The binder, a 94-residue minibinder, covers a patch of helices and loops on repressor protein C2 from Streptococcus.

Target sequence: MEKLGDRLRKQRQLNKLTQQELADRIGINRGAYSNWENGKREPSFSKLIELSKLLNTTPNYLLGISDA

Starting binder: MKKIVRAEADLNVEGDRAKVGVLLVDEDNNVTVVEGDFPKEGNLKDDVKKFFKEIKEKYKVDKITLKAASDNIDEEYKEAERLVKEIKKALGLQ

Modelled complex:
């Protein structure tokens, strides 16, 4: 099963954004964002909602609750 | 209202603010996040206690877990961990 960080990376790449560009859009440090993708840390639930909207996906998908 | 089967909160520090998000997942896998924003100093324990009480009543939830979140720098994460530990002790949480 894909982890949250793997789903984030996939959705970011589908939206053709670099880690830096996405981090800038959500107002965080790129290193902090990188830690979410590699699984060292998890985003707050509030940031998860922001990410889902920006990446045109759902918090359900990012959390692994659904596959779409 | 569908039954809530998962209720988890996190706390994130941003400057002088403690931002708390409560993830609520119902039996149909609908996701809701309820957000609170409180001063980090002062009566944070009471603020969070009241916030969780309101959520438990509205969504008919018995238990809410709490963890630290890391949306920014490691210093803020370490502070979030400390605050979460203090709040858990004060509220008798896991």
């Amino acid at each position: 099963m894909e982890k949250l960080g793997d789903r984030l990376r996939k959705q970011r790449q589908l939206n053709k954004l670099t880690q830096q560009e996405l981090a800038d859009r959500i107002g965080i440090n790129r290193g902090a964002y990188s830690n979410w993708e590699n699984g060292k840390r998890e985003p707050s639930f509030s940031k998860l909602i922001e990410l889902s909207k920006l990446l045109n996906t759902t918090p359900n998908y990012l959390l692994g609750i659904s596959d779409a | 209202m569908k039954k809530i089967v998962r209720a988890e909160a996190d706390l994130n520090v941003e400057g002088d603010r403690a931002k708390v998000g409560v993830l609520l997942v119902d039996e149909d896998n609908n996701v809701t996040v309820v957000e609170g924003d409180f001063p980090k100093e002062g009566n944070l324990k009471d603020d969070v206690k009241k916030f969780f009480k309101e959520i438990k009543e509205k969504y008919k939830v018995d238990k809410i877990t709490l963890k630290a979140a890391s949306d920014n720098i490691d210093e803020e994460y370490k502070e979030a961990e400390r605050l979460v530990k203090e709040i858990k002790k004060a509220l008798g949480l896991q």

The binder's strands lie over the target's hydrophobic F45, I49, P59, L63 and I65, while a binder loop meets the target's W36 and its polar stretch from R41 to S44. All structures and binding outcomes here are computed, with none measured. Each design makes swaps in the working design, the best binder so far.

## Design 1: N72G

For the N72G variant, predicted affinity rises. Loop position 72 only grazes the target's A32 before and after, but the binder's S70 gains a backbone-to-backbone hydrogen bond with the target's E42. Glycine's flexibility may help the loop settle. N72G enters the working design.

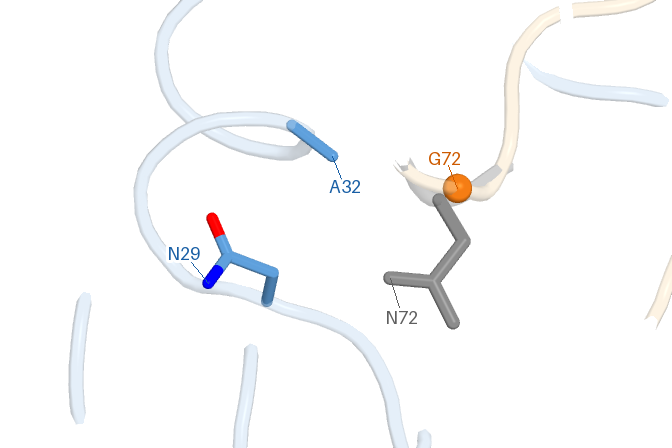
N72G near the target's N29 and A32, with the old side chain gray, the new orange and target residues blue. These views use one predicted model apiece and draw its polar contacts as dashes; only those that persist from model to model count as bonds in the text.

## Design 2: E8D/V33I/D71E

Set against the working design, E8D/V33I/D71E is predicted to bind far more weakly. The binder's I33 and E71 both add contacts, but its shorter D8 hardly reaches the target's F45, and its K67 loses a salt bridge to the target's E42. No swap can be singled out, and none is kept.

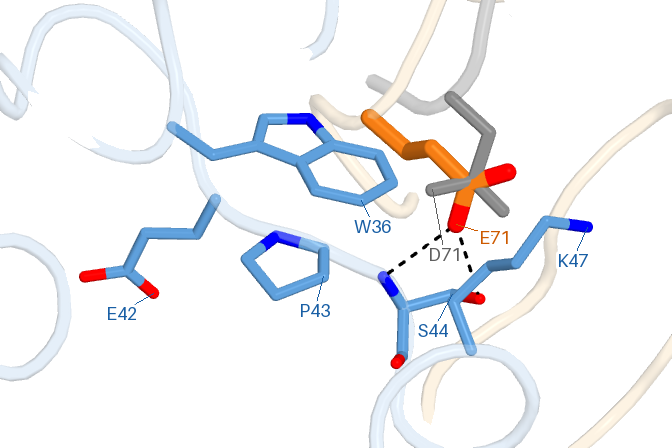
D71E with the target's W36, E42, P43, S44 and K47.

## Design 3: R6I/D10F/D74N

With R6I/D10F/D74N, the modelled binder badly underperforms the working design. No reliable placement emerges. The binder's R6 and D74 were marginal contacts, whereas D10 hydrogen-bonded to the backbone of the target's F45. Phenylalanine's side chain cannot do that, making it a plausible but unproven cause.

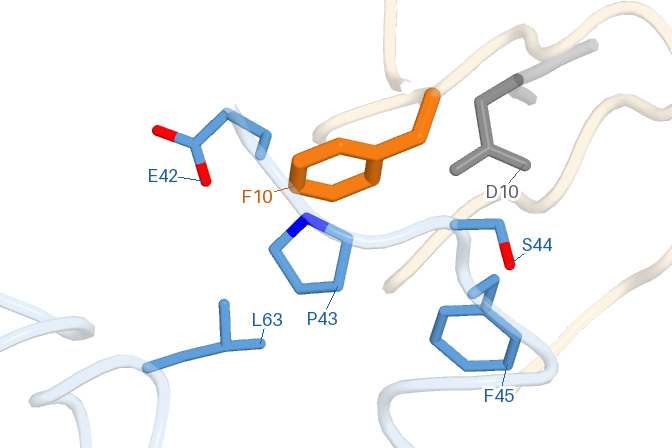
D10F with the target's E42 through F45 and L63.

## Design 4: E8A

If the binder takes on E8A, its engagement is expected to be impaired. Alanine on the first strand still touches the target's F45, but the binder's V25 leaves the target's I65. Glutamate's longer side chain may help seat the sheet, and it stays.

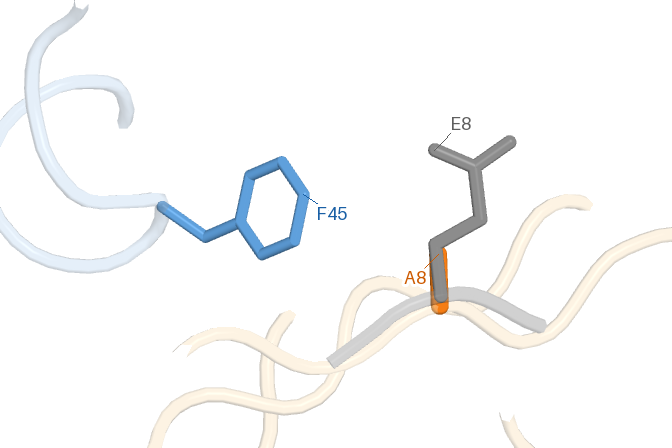
E8A beside the target's F45.

## Design 5: E8D/L23Y/E35G

E8D/L23Y/E35G sends predicted affinity sharply down. The binder's Y23 adds contact with the target's P59 and a hydrogen bond to its N60, while glycine at 35 gives up the target's S46. The binder's V25, N29 and V31 all lose packing, perhaps because the larger ring props the sheet away.

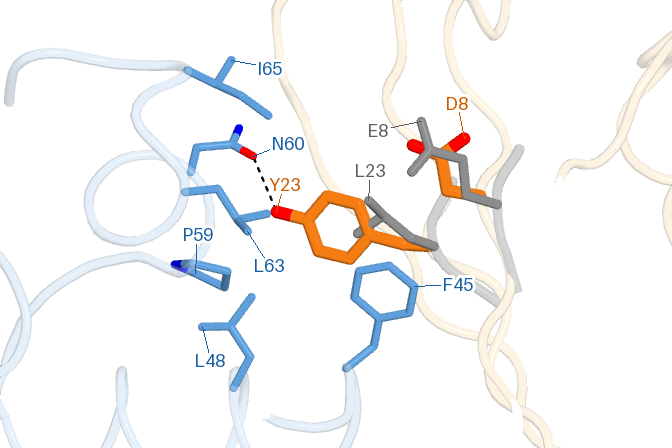
L23Y and E8D with the target's F45, P59, N60, L63 and nearby residues.

## Design 6: D10N

The D10N variant is predicted to bind more favorably than the working design. This first-strand position keeps its hydrogen bond to the backbone of the target's F45 and adds one to that of P43. Asparagine's amide can donate to a backbone carbonyl, as charged aspartate cannot, which probably explains the gain. D10N is carried forward.

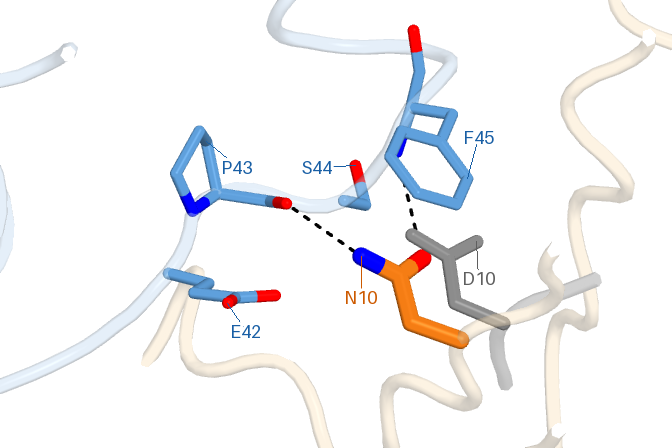
D10N with the target's E42, P43, S44 and F45.

## Design 7: N12Y

For the N12Y variant, predicted affinity falls. Tyrosine rests against the target's S44, which asparagine only brushed, but the binder's neighboring N10 loses its own packing there. The ring may be displacing a more useful contact.

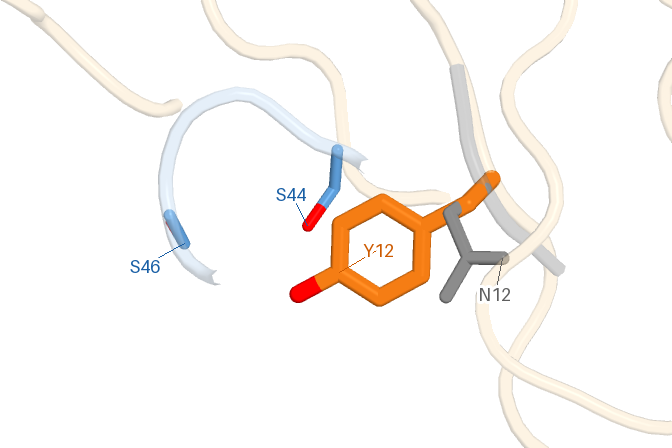
N12Y near the target's S44 and S46.

## Design 8: N10W/N29T/K67R

The computed binding of N10W/N29T/K67R is far inferior to the working design's. The binder's T29 and R67 preserve the old contacts, and R67 adds more. Tryptophan at 10, however, loses the hydrogen bonds to the backbone of the target's P43 and F45. That may be the main cost, though nothing isolates it.

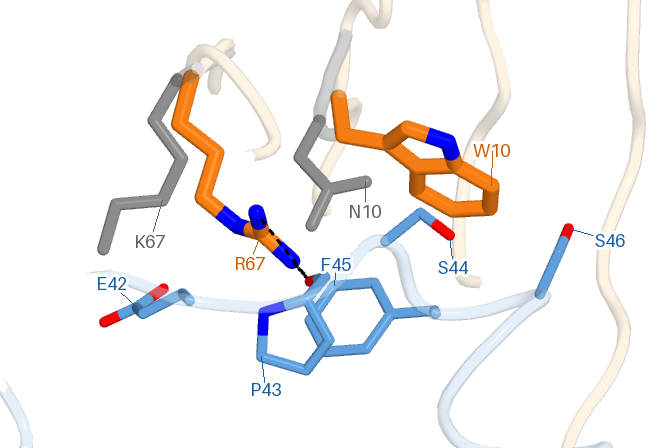
N10W and K67R with the target's E42 through S46.

## Design 9: S70P

With S70P, the binder is predicted to underperform by a wide margin. Serine in this loop made backbone hydrogen bonds with the target's W36 and E42, and both vanish. Proline lacks a backbone NH and restricts the loop's shape, either of which could account for the loss.

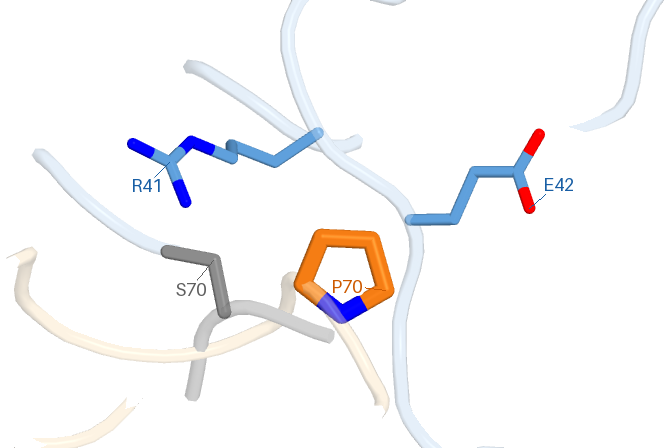
S70P beside the target's R41 and E42.

## Design 10: R6V/E8H/K67M

Taking on R6V/E8H/K67M is expected to impair engagement. The binder's V6 makes no steady contact, and its H8 gains a hydrogen bond to the target's E42. Neutral methionine at 67 cannot keep the salt bridge to E42, and the binder's N10 loses its bond to the target's F45. These losses may outweigh the additions.

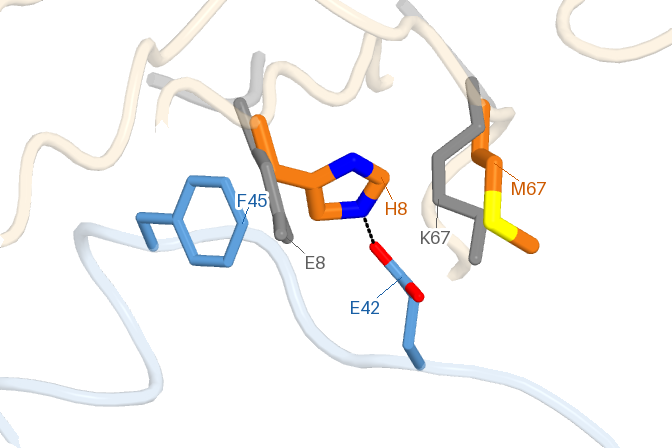
E8H and K67M with the target's E42 and F45.

## Design 11: L23I/E35H/A69I

Under L23I/E35H/A69I, predicted affinity drops steeply. The binder's I23 no longer reaches the target's L63, and its H35 loses the hydrogen bond to the target's S46. In the binder's loop, the bulkier I69 spreads onto the target's E42, possibly crowding the binder's N10, which loses both bonds to the target's backbone.

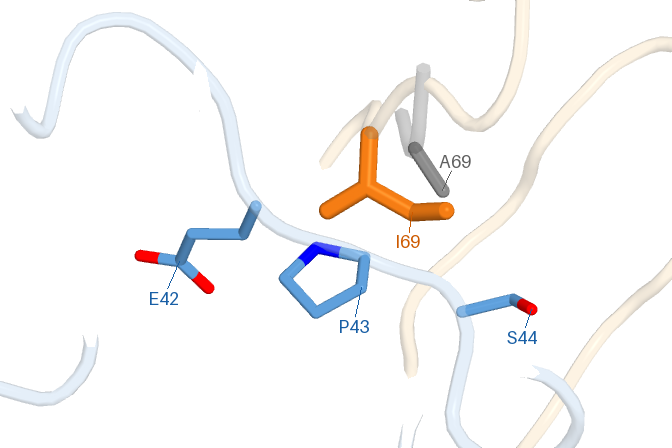
A69I with the target's E42, P43 and S44.

## Design 12: V31S/V33D/S70I

In simulations, V31S/V33D/S70I is predicted to bind much less favorably, and its position on the target is uncertain. The binder's two valines had covered the target's P59, F45 and I49, a hydrophobic surface ill suited to polar replacements. Branched isoleucine might also disturb the loop.

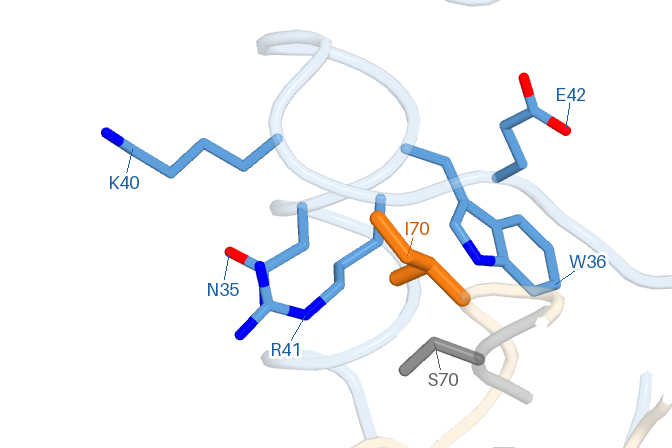
S70I, laid onto the earlier design's pose, near the target's W36, R41 and E42.

## Design 13: S70L

For the S70L variant, predicted affinity falls a long way. This one swap leaves no dependable model of the complex, so there are no new contacts to inspect. Leucine may fit poorly where the binder's loop approaches the target's R41 and E42.

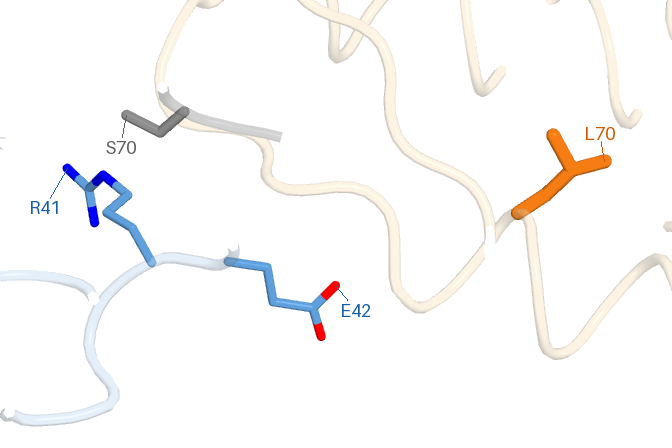
S70L, laid onto the earlier design's pose, beside the target's R41 and E42.

## Design 14: A9E/V33F/S70H

Against the working design, the computed binding of A9E/V33F/S70H is inferior. The binder's E9 stays marginal, and its F33 extends to the target's S46, while its N10 loses the bond to the target's F45. Histidine retains all of serine's contacts, so size alone seems not to decide what fits at 70.

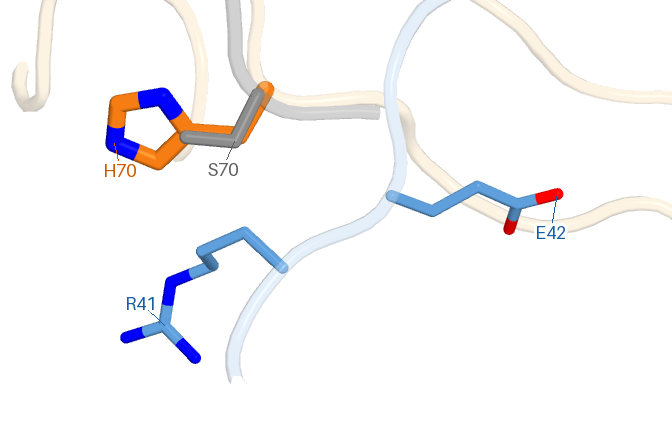
S70H beside the target's R41 and E42.

## Design 15: A7V/N12A/S70G

With A7V/N12A/S70G, the modelled binder outperforms the working design. Binder positions 7 and 12 still make little or no contact. Glycine at 70 gives up packing on the target's R41 but keeps both backbone hydrogen bonds. The binder's D74 now forms a salt bridge with R41, and its N10 bonds to the target's E42. A more pliable loop could allow this, but the swaps share the credit, and all are kept.

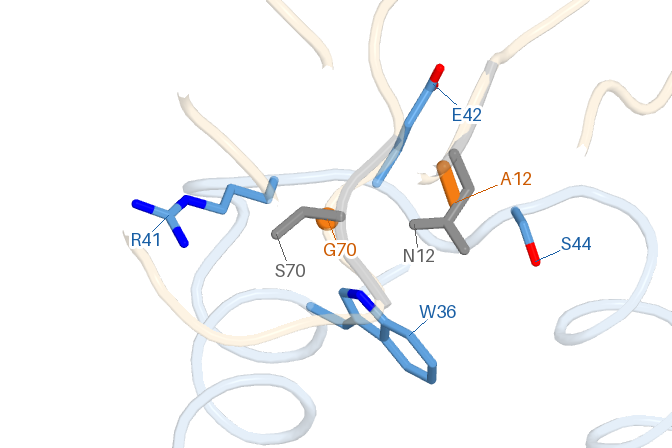
S70G and N12A with the target's W36, R41, E42 and S44.

## Design 16: L23I/V25I/V33I

If the binder takes on L23I/V25I/V33I, engagement is expected to weaken. Its I25 and I33 keep their partners, but I23 again misses the target's L63, and the binder's E8 and V31 lose packing. Even conservative swaps seem able to upset the sheet's fit.

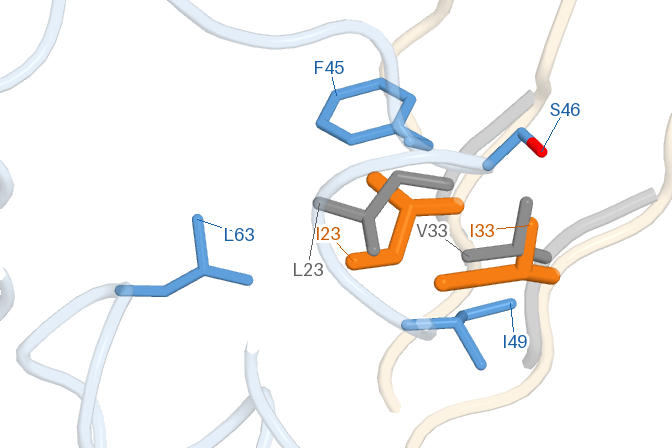
V33I and L23I with the target's F45, S46, I49 and L63.

## What this target wants

Design 15 is the best overall, carrying A7V/D10N/N12A/S70G/N72G. It is predicted to bind far better than the start, with a confidently modelled interface.

Final binder: MKKIVRVEANLAVEGDRAKVGVLLVDEDNNVTVVEGDFPKEGNLKDDVKKFFKEIKEKYKVDKITLKAAGDGIDEEYKEAERLVKEIKKALGLQ

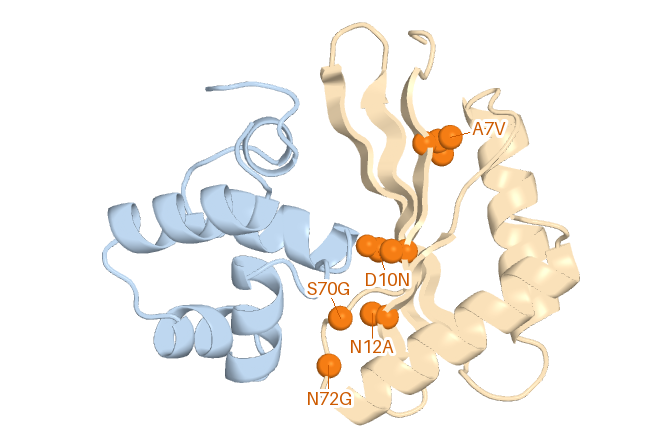
The final complex, with the target pale blue, the binder pale orange and side chains changed from the start as orange spheres.

The predictions favor modest hydrophobic side chains at binder positions 23, 25, 31 and 33, leucine and three valines, over the target's F45, I49, P59, L63 and I65. Glutamate at binder position 8 also covers F45, and fares better than alanine despite the target's like-charged E42 nearby.

Along the target's polar stretch, they favor an amide at binder position 10 and a flexible binder loop, with G72 beside a G70 whose backbone bonds to the target's W36 and E42. The binder's D71 holds the target's S44, and its K67, D74 and E35 pair with the target's E42, R41 and S46, respectively.

They argue against proline or leucine at binder position 70 and tyrosine at 12. Less certainly, since these came in combinations, they disfavor aromatics at 10, isoleucine at 23 and polar residues at 31 and 33. A new contact often comes at the price of existing ones, so judge each swap across the whole interface.